# Nanobody design against a Bacteroidota four helix bundle protein

A glutamine on a helix of the target, a four helix bundle protein from Bacteroidota, lies within reach of both CDR1 and CDR3 of the starting nanobody. All structures and outcomes here are computed predictions, with no experimental check.

Target sequence: MRNFKKYDIWKLSHALTLNIYQITQEFPSKERFQIISQMQRAAYSIPSNISEGAGRQSDKEFNRFLQYSLGSAHELEYFILLSKDLSYIDEKTYIQIDQRINILKSKMYSLSQRLIGG

Starting nanobody: QVQLVESGGGLVQPGGRLRLSCAASGFKSPLQYVQWYRQSPGTERELVAAIVVEVSIADYGDSVKGRFTISRDNAKTTVYLEMNSLKPEDTATYYCSALYGARTYWGRGTQVTVSS

The two are predicted to dock like this:
């Protein structure tokens, strides 16, 4: 039985989620139920789907939830770009978070490939 | 006042080693996520290494994988870049970067020159 807390992708995505909550607190209050809500949901959906997938018995089922996590990572990637273009975060912060999302996506993809092969 | 300060750069012969430090001052909490970048004149800034400090999970650029190691101190206020088997291509200004609160901080950089 898998322990989701042992996975690097879970640890990385949980830390990213906490940082997204910090970043979005600086956003205009008019965005509370708009971009803030959507970004936070995209962020926490990554580790949430890894956690659910880790609880499944088969590698095929685990991989299905990893695909959901990858989808949420792509959604978050868009919202970070949008936040930069709306000037809610600066270029320096955009570059750092964007790189972090891409590292996370790469690691999730690598695990997915291993699960497919098994 | 919040600051990141790099140190440890210098002149070294090919095959040599250096250890860079990125020290935080004015931060009220431990570092969370730190990246090392490098840049040579006329080139774009290149990601060298990154670390999620609390869990000590690192990632590296392809050109330095296996030669460089990123780590942190126990207090999580300093991050290190250990550079081994240095090549002339590693010559660059090295910058550390950290997210703190909602803002990203960069150091001024430290020069590394690999030449005989």
């Amino acid at each position: 039985m898998r322990n989701f807390k042992k996975y690097d992708i879970w640890k990385l995505s949980h830390a990213l989620t906490l940082n997204i909550y910090q970043i979005t607190q600086e956003f205009p209050s008019k965005e509370r139920f708009q971009i803030i809500s959507q970004m936070q949901r995209a962020a926490y959906s990554i580790p949430s789907n890894i956690s659910e997938g880790a609880g499944r018995q088969s590698d095929k089922e685990f991989n299905r939830f990893l695909q959901y996590s990858l989808g949420s990572a792509h959604e978050l990637e868009y919202f970070i770009l949008l936040s930069k273009d709306l000037s809610y975060i600066d270029e320096k912060t955009y570059i750092q978070i964007d790189q972090r999302i891409n590292i996370l996506k790469s690691k999730m993809y690598s695990l997915s490939q291993r699960l497919i092969g098994g | 006042q919040v600051q990141l300060v790099e140190s440890g750069g210098g002149l070294v012969q090919p095959g040599g080693r250096l250890r860079l430090s990125c020290a935080a001052s004015g931060f009220k909490s431990p570092l969370q996520y730190v990246q090392w970048y490098r840049q040579s004149p006329g080139t774009e800034r290149e990601l060298v290494a990154a670390i999620v400090v609390e869990v000590s999970i690192a990632d590296y650029g392809d050109s330095v994988k296996g030669r460089f190691t990123i780590s942190r101190d126990n207090a999580k206020t300093t991050v290190y870049l250990e550079m081994n088997s240095l090549k002339p291509e590693d010559t660059a200004t090295y910058y550390c970067s950290a997210l703190y609160g909602a803002r990203t901080y960069w150091g001024r950089g430290t020069q590394v020159t690999v030449s005989s």

Numbering is sequential along each chain. The glutamine is target Q96, and the site around it is mostly helical, mixing polar and hydrophobic side chains. Each trial changes the parent, the best binder so far, and is compared with it.

Trial 1. The S97G variant, changed in CDR3, is predicted to bind about as well as the parent. Serine only grazes target Q96, while glycine makes a backbone hydrogen bond to it. The serine side chain seems dispensable here, but the change is not kept.

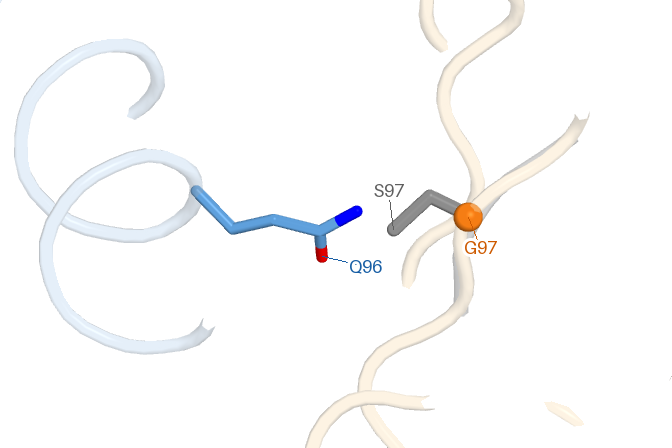
S97G beside target Q96, with the old side chain in gray, the new in orange and target residues in blue. Each close-up shows one of several predicted models, with close polar atoms joined by dashes; the description keeps to bonds found in a majority of the models.

Trial 2. Predicted affinity for Y33L, in CDR1, is severely compromised. Tyrosine rests against target Q96 and R100, and with leucine the binder has no reliable placement. A flat ring probably covers these long polar side chains better than a branched aliphatic group does.

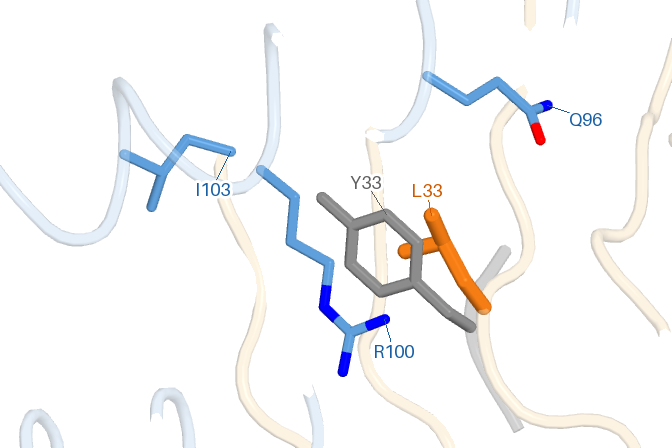
Y33L with target Q96, R100 and I103.

Trial 3. I57R, in CDR2, falls far short of the parent in predicted binding. Isoleucine lies against target D8, K11 and L12, whereas the arginine variant yields no dependable complex. Although D8 could offer a salt bridge, a positive charge probably sits poorly beside the lysine and leucine.

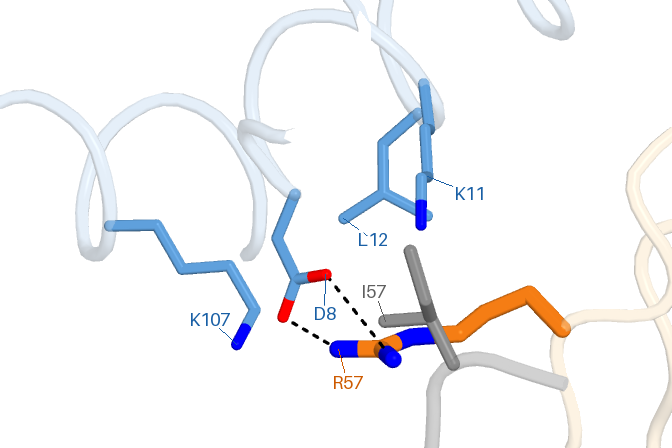
I57R with target D8, K11, L12 and K107.

Trial 4. Introducing T104E in CDR3 gives much looser modelled binding. Threonine contacts target K92 and hydrogen bonds to T93, and the glutamate variant cannot be placed with confidence. The nearby lysine might seem to invite an acid, but the short hydroxyl side chain appears to fit better.

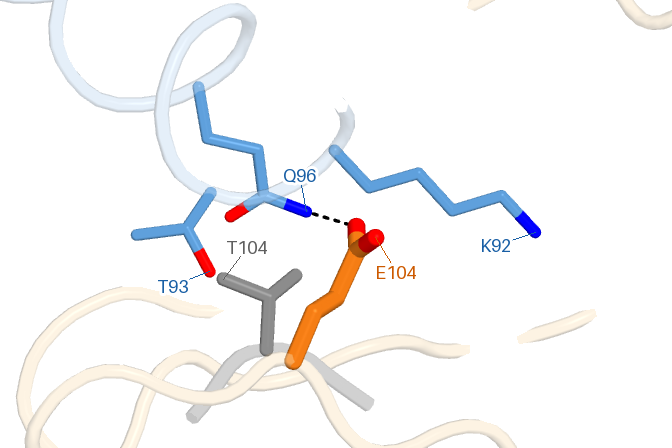
T104E with target K92, T93 and Q96.

Trial 5. With Q32F+I57L, predicted binding holds roughly steady. In CDR1, F32 trades a hydrogen bond to target N19 for packing against L18, N19 and Q22. In CDR2, L57 keeps the isoleucine's partners, while binder L99 loses its backbone bond to target Q96. The gains and losses may cancel, and the parent stays.

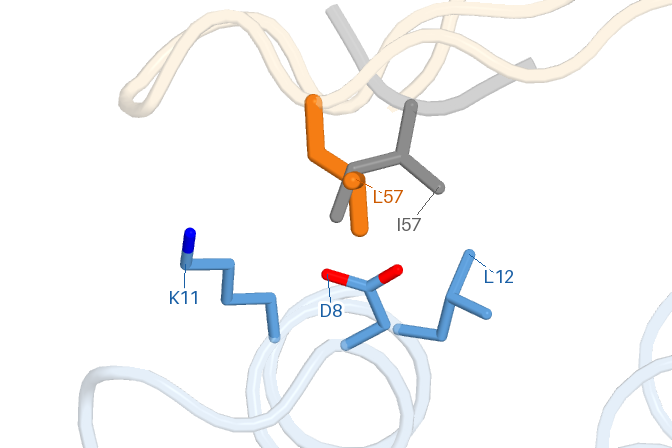
I57L with target D8, K11 and L12.

Trial 6. With A102L in CDR3, the binder is expected to bind far less tightly. Alanine sits against target E26, and leucine leaves no trustworthy binding arrangement. There may be too little room for a large hydrophobic group beside this acid.

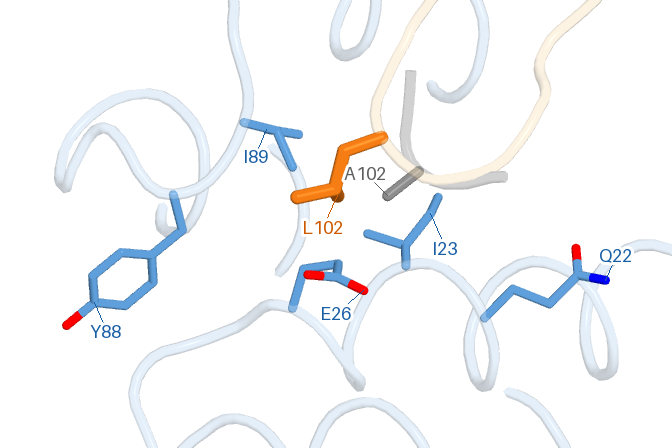
A102L with target Q22, I23, E26, Y88 and I89.

Trial 7. The L99H variant, changed in CDR3, is predicted to bind better than the parent. Leucine touches target N19 and bonds to Q96 through its backbone. Histidine keeps both contacts, adds hydrogen bonds to N19 and Q96, and packs against I23, T93 and I97. A ring with polar nitrogens appears well suited to this mix of amides and hydrophobic groups. L99H is carried forward.

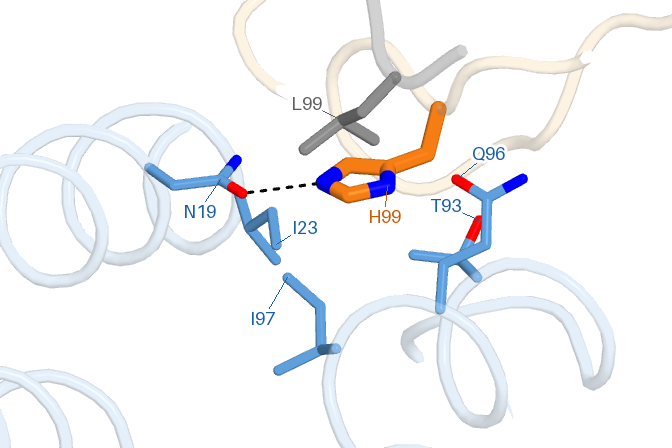
L99H with target N19, I23, T93, Q96 and I97.

Trial 8. Predicted affinity for I57R, now on the H99 parent, is badly compromised. The isoleucine's packing against target D8, K11 and L12 again gives way to an uncertain placement. The added CDR3 contacts apparently cannot offset arginine in CDR2.

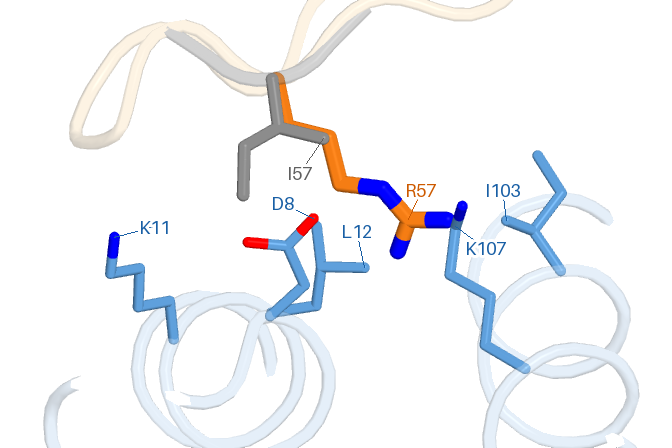
I57R laid onto the earlier design's pose, with target D8, K11, L12, I103 and K107.

Trial 9. S29G, in CDR1, outperforms the parent in predicted binding. Serine's hydrogen bond to target Q22 disappears, and glycine has no lasting contact. Elsewhere, binder E54 settles against target A15 and L18, while binder Q32 loses a hydrogen bond to target N19. Glycine may let the binder seat differently, though the contacts do not clearly explain the gain. S29G is kept.

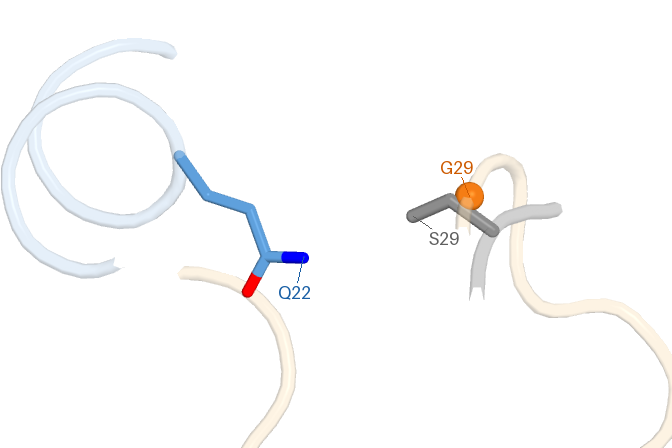
S29G beside target Q22.

Trial 10. Introducing P30S in CDR1 leads to much looser predicted binding. Proline just brushes target Q22, and serine makes no persistent contact. Binder Y100 and G101 also lose their contacts with Q22, suggesting that proline's rigid ring helps arrange the neighbouring loops.

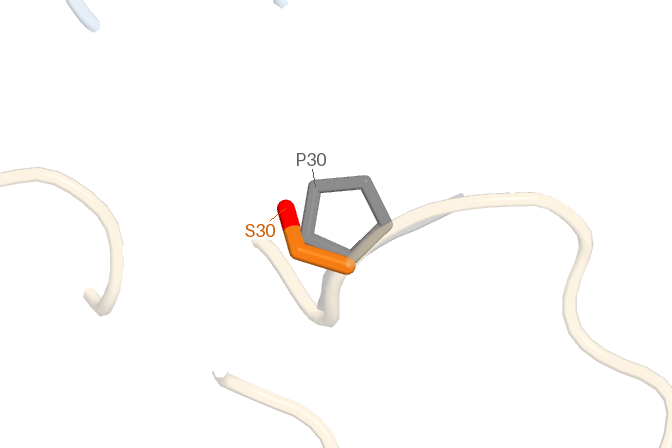
P30S, with no target residue near enough to be drawn.

Trial 11. With G101N in CDR3, modelled binding weakens sharply. Glycine's backbone hydrogen bond to target Q22 is replaced by an asparagine bond to E26, and binder E54 leaves target A15 and L18. The loop may need glycine's small size or backbone freedom more than a new polar partner.

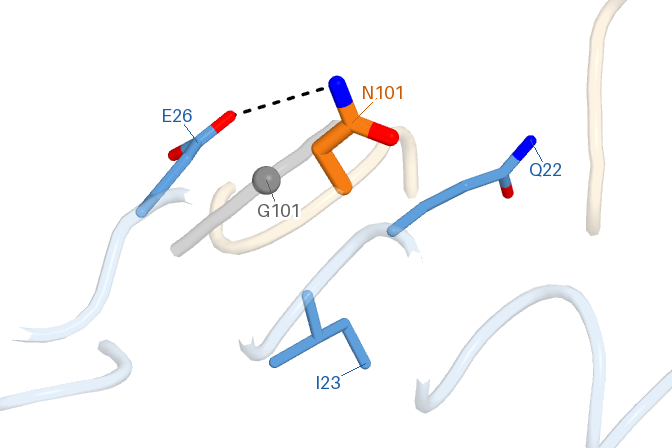
G101N with target Q22, I23 and E26.

Trial 12. With S97T+Y100S, both in CDR3, the binder is expected to bind more tightly. Binder position 97 gives up a hydrogen bond to target Q96, and position 100 goes from packing on target Q22 to skimming Q22 and E26. Binder K28 gains a backbone bond to Q22 and a salt bridge with E26. Removing the tyrosine may open room for it, but neither change is tested alone. Both enter the parent.

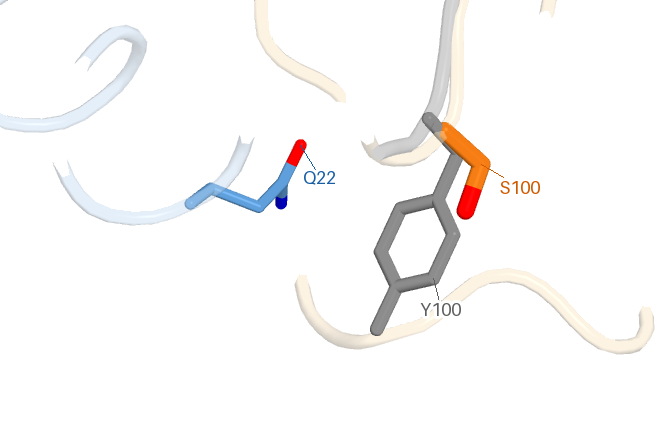
Y100S beside target Q22.

Trial 13. The Y33N+H99L variant is predicted to bind about as well as the parent. N33 touches target R100 but no longer Q96, and L99 retains only packing on target N19. The binder shifts, losing the K28 contacts while its Q32 bonds to target N19 and its Q35 to the backbone of target Q96. This new seating may compensate. The pair is not kept.

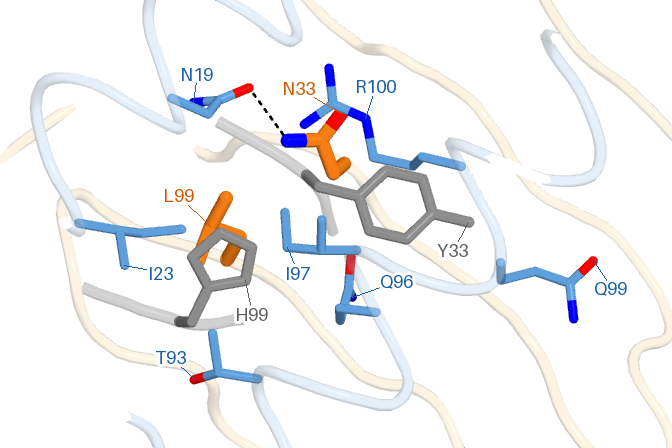
Y33N+H99L with target N19, I23, T93, Q96, I97 and R100.

Trial 14. Predicted affinity for Y33N alone is heavily compromised. Asparagine keeps the contact with target R100 but misses Q96, and binder Q35 loses its hydrogen bond to Q96. In the parent's orientation, the ring's broad coverage seems hard to replace.

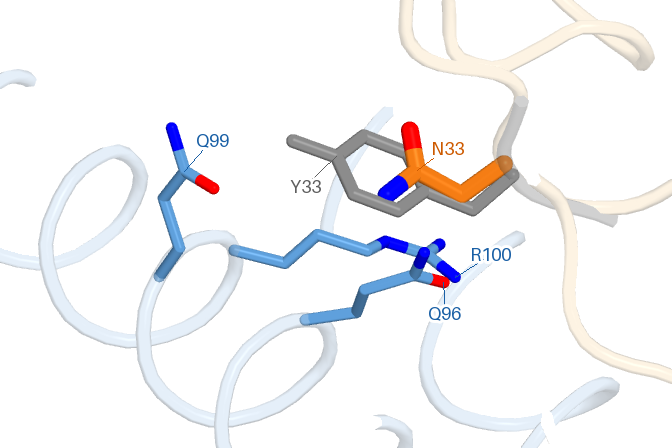
Y33N with target Q96, Q99 and R100.

Trial 15. H99L alone greatly underperforms the parent in predicted binding. Leucine keeps the backbone bond to target Q96 and packing on I97, but loses histidine's other contacts, and the binder's K28 salt bridge goes too. Y33N and H99L are thus each costly alone yet tolerated together, possibly because the pair shifts the binder.

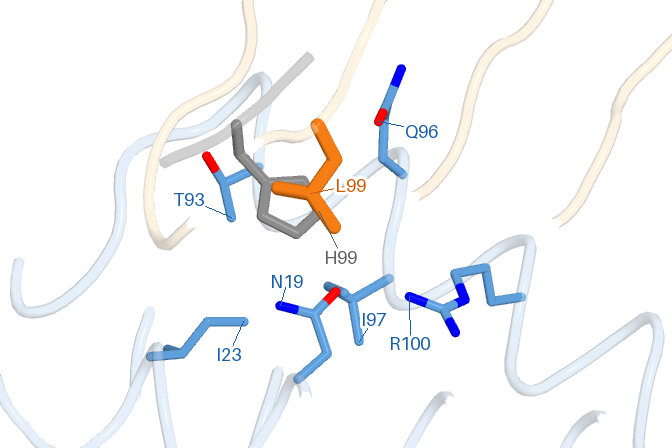
H99L with target N19, I23, T93, Q96 and I97.

Trial 16. Introducing A98H+H99L in CDR3 gives far looser modelled binding. H98, like alanine, hardly reaches target Q96, and L99 again holds only Q96 and I97. A histidine one position earlier does not recover the contacts of H99.

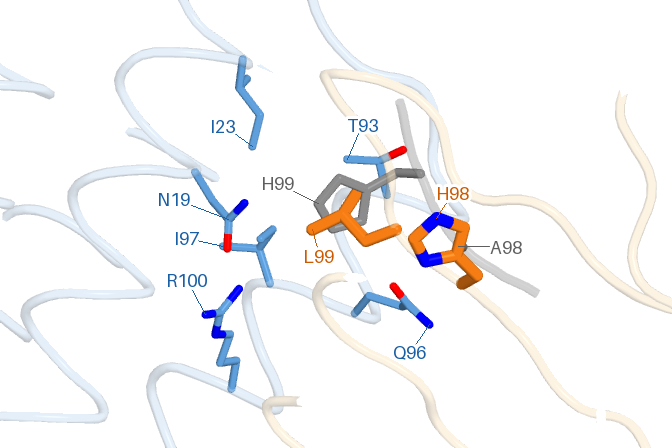
A98H+H99L with target N19, I23, T93, Q96 and I97.

Trial 17. With Q32N+T104Y, predicted binding weakens greatly. In CDR1, N32 still touches target N19 and now hydrogen bonds to Q22. In CDR3, Y104 keeps its backbone bonds to target D90 and T93 and adds packing on Q96, but lacks threonine's side-chain bonds to T93. Those bonds and the lost binder K28 contacts may explain the drop, though the two changes cannot be separated.

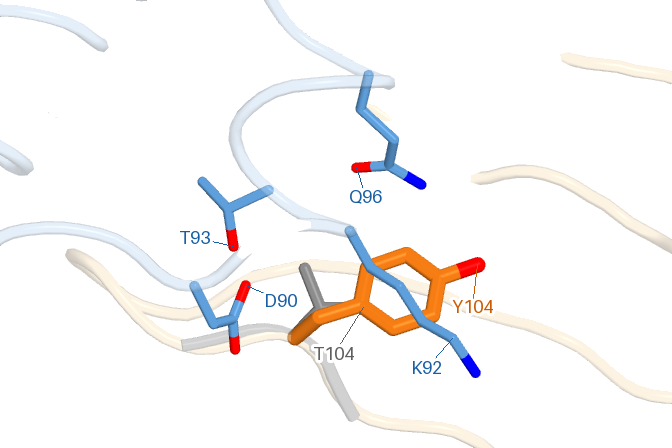
T104Y with target D90, K92, T93 and Q96.

Trial 18. With A98H alone, the binder is expected to bind much less tightly. Alanine has only a glancing contact with target Q96, yet histidine leaves no credible placement. So little direct contact suggests that the added bulk disturbs CDR3 itself.

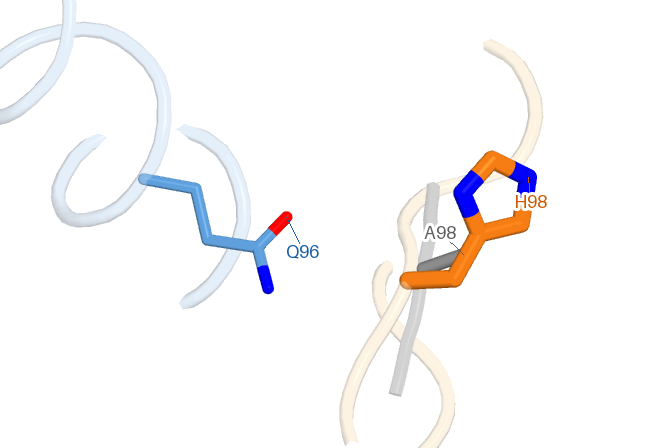
A98H beside target Q96.

Trial 19. The H99T+G101W variant, changed in CDR3, is predicted to bind far worse than the parent. T99 keeps only a hydrogen bond to target Q96. W101 leans on target E26 in place of glycine's backbone bond to Q22, and binder K28 loses both partners. Either change could be responsible.

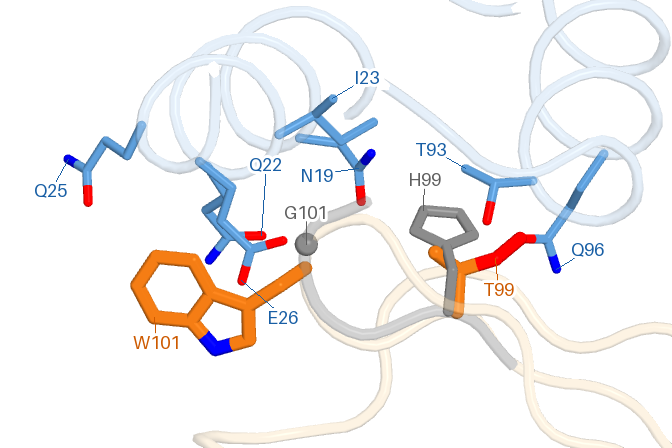
H99T+G101W with target N19, Q22, I23, E26, T93 and Q96.

The best design overall is the trial 12 variant, carrying S29G+S97T+L99H+Y100S. It is predicted to bind far better than the starting nanobody, with a confidently modelled interface.

Final nanobody: QVQLVESGGGLVQPGGRLRLSCAASGFKGPLQYVQWYRQSPGTERELVAAIVVEVSIADYGDSVKGRFTISRDNAKTTVYLEMNSLKPEDTATYYCTAHSGARTYWGRGTQVTVSS

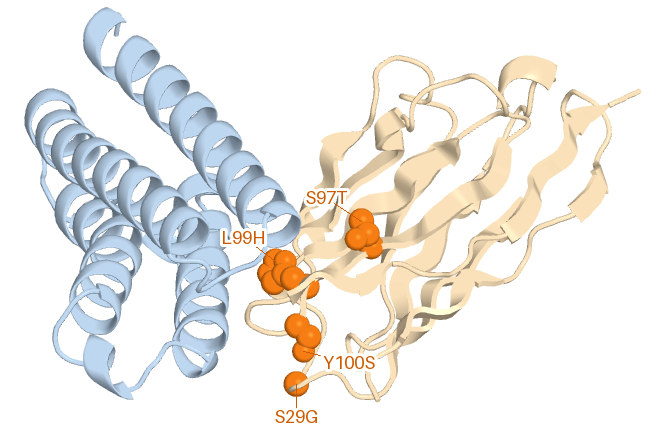
The final complex, with the target in pale blue, the binder in pale orange and the side chains that differ from the start as orange spheres.

Against this target, the predictions favor histidine at binder position 99, hydrogen bonding to target N19 and Q96 while packing against I23, T93 and I97. They also favor an aromatic ring at binder 33 across target Q96 and R100, an aliphatic side chain at binder 57 against target D8, K11 and L12, and threonine at binder 104 for bonding to target T93. Binder K28 adds a salt bridge to target E26 in the design carrying T97 and S100.

Around these anchors, the predictions favor small residues in the binder's loops, namely G29, A98, G101 and A102, along with the rigid P30. They disfavor added bulk at 98, 101 and 102, arginine at 57 and glutamate at 104, even where a complementary partner lies nearby. Replacing Y33 or H99 alone is disfavored in every case tried, and the one tolerated double replacement shifts the binder without a predicted gain.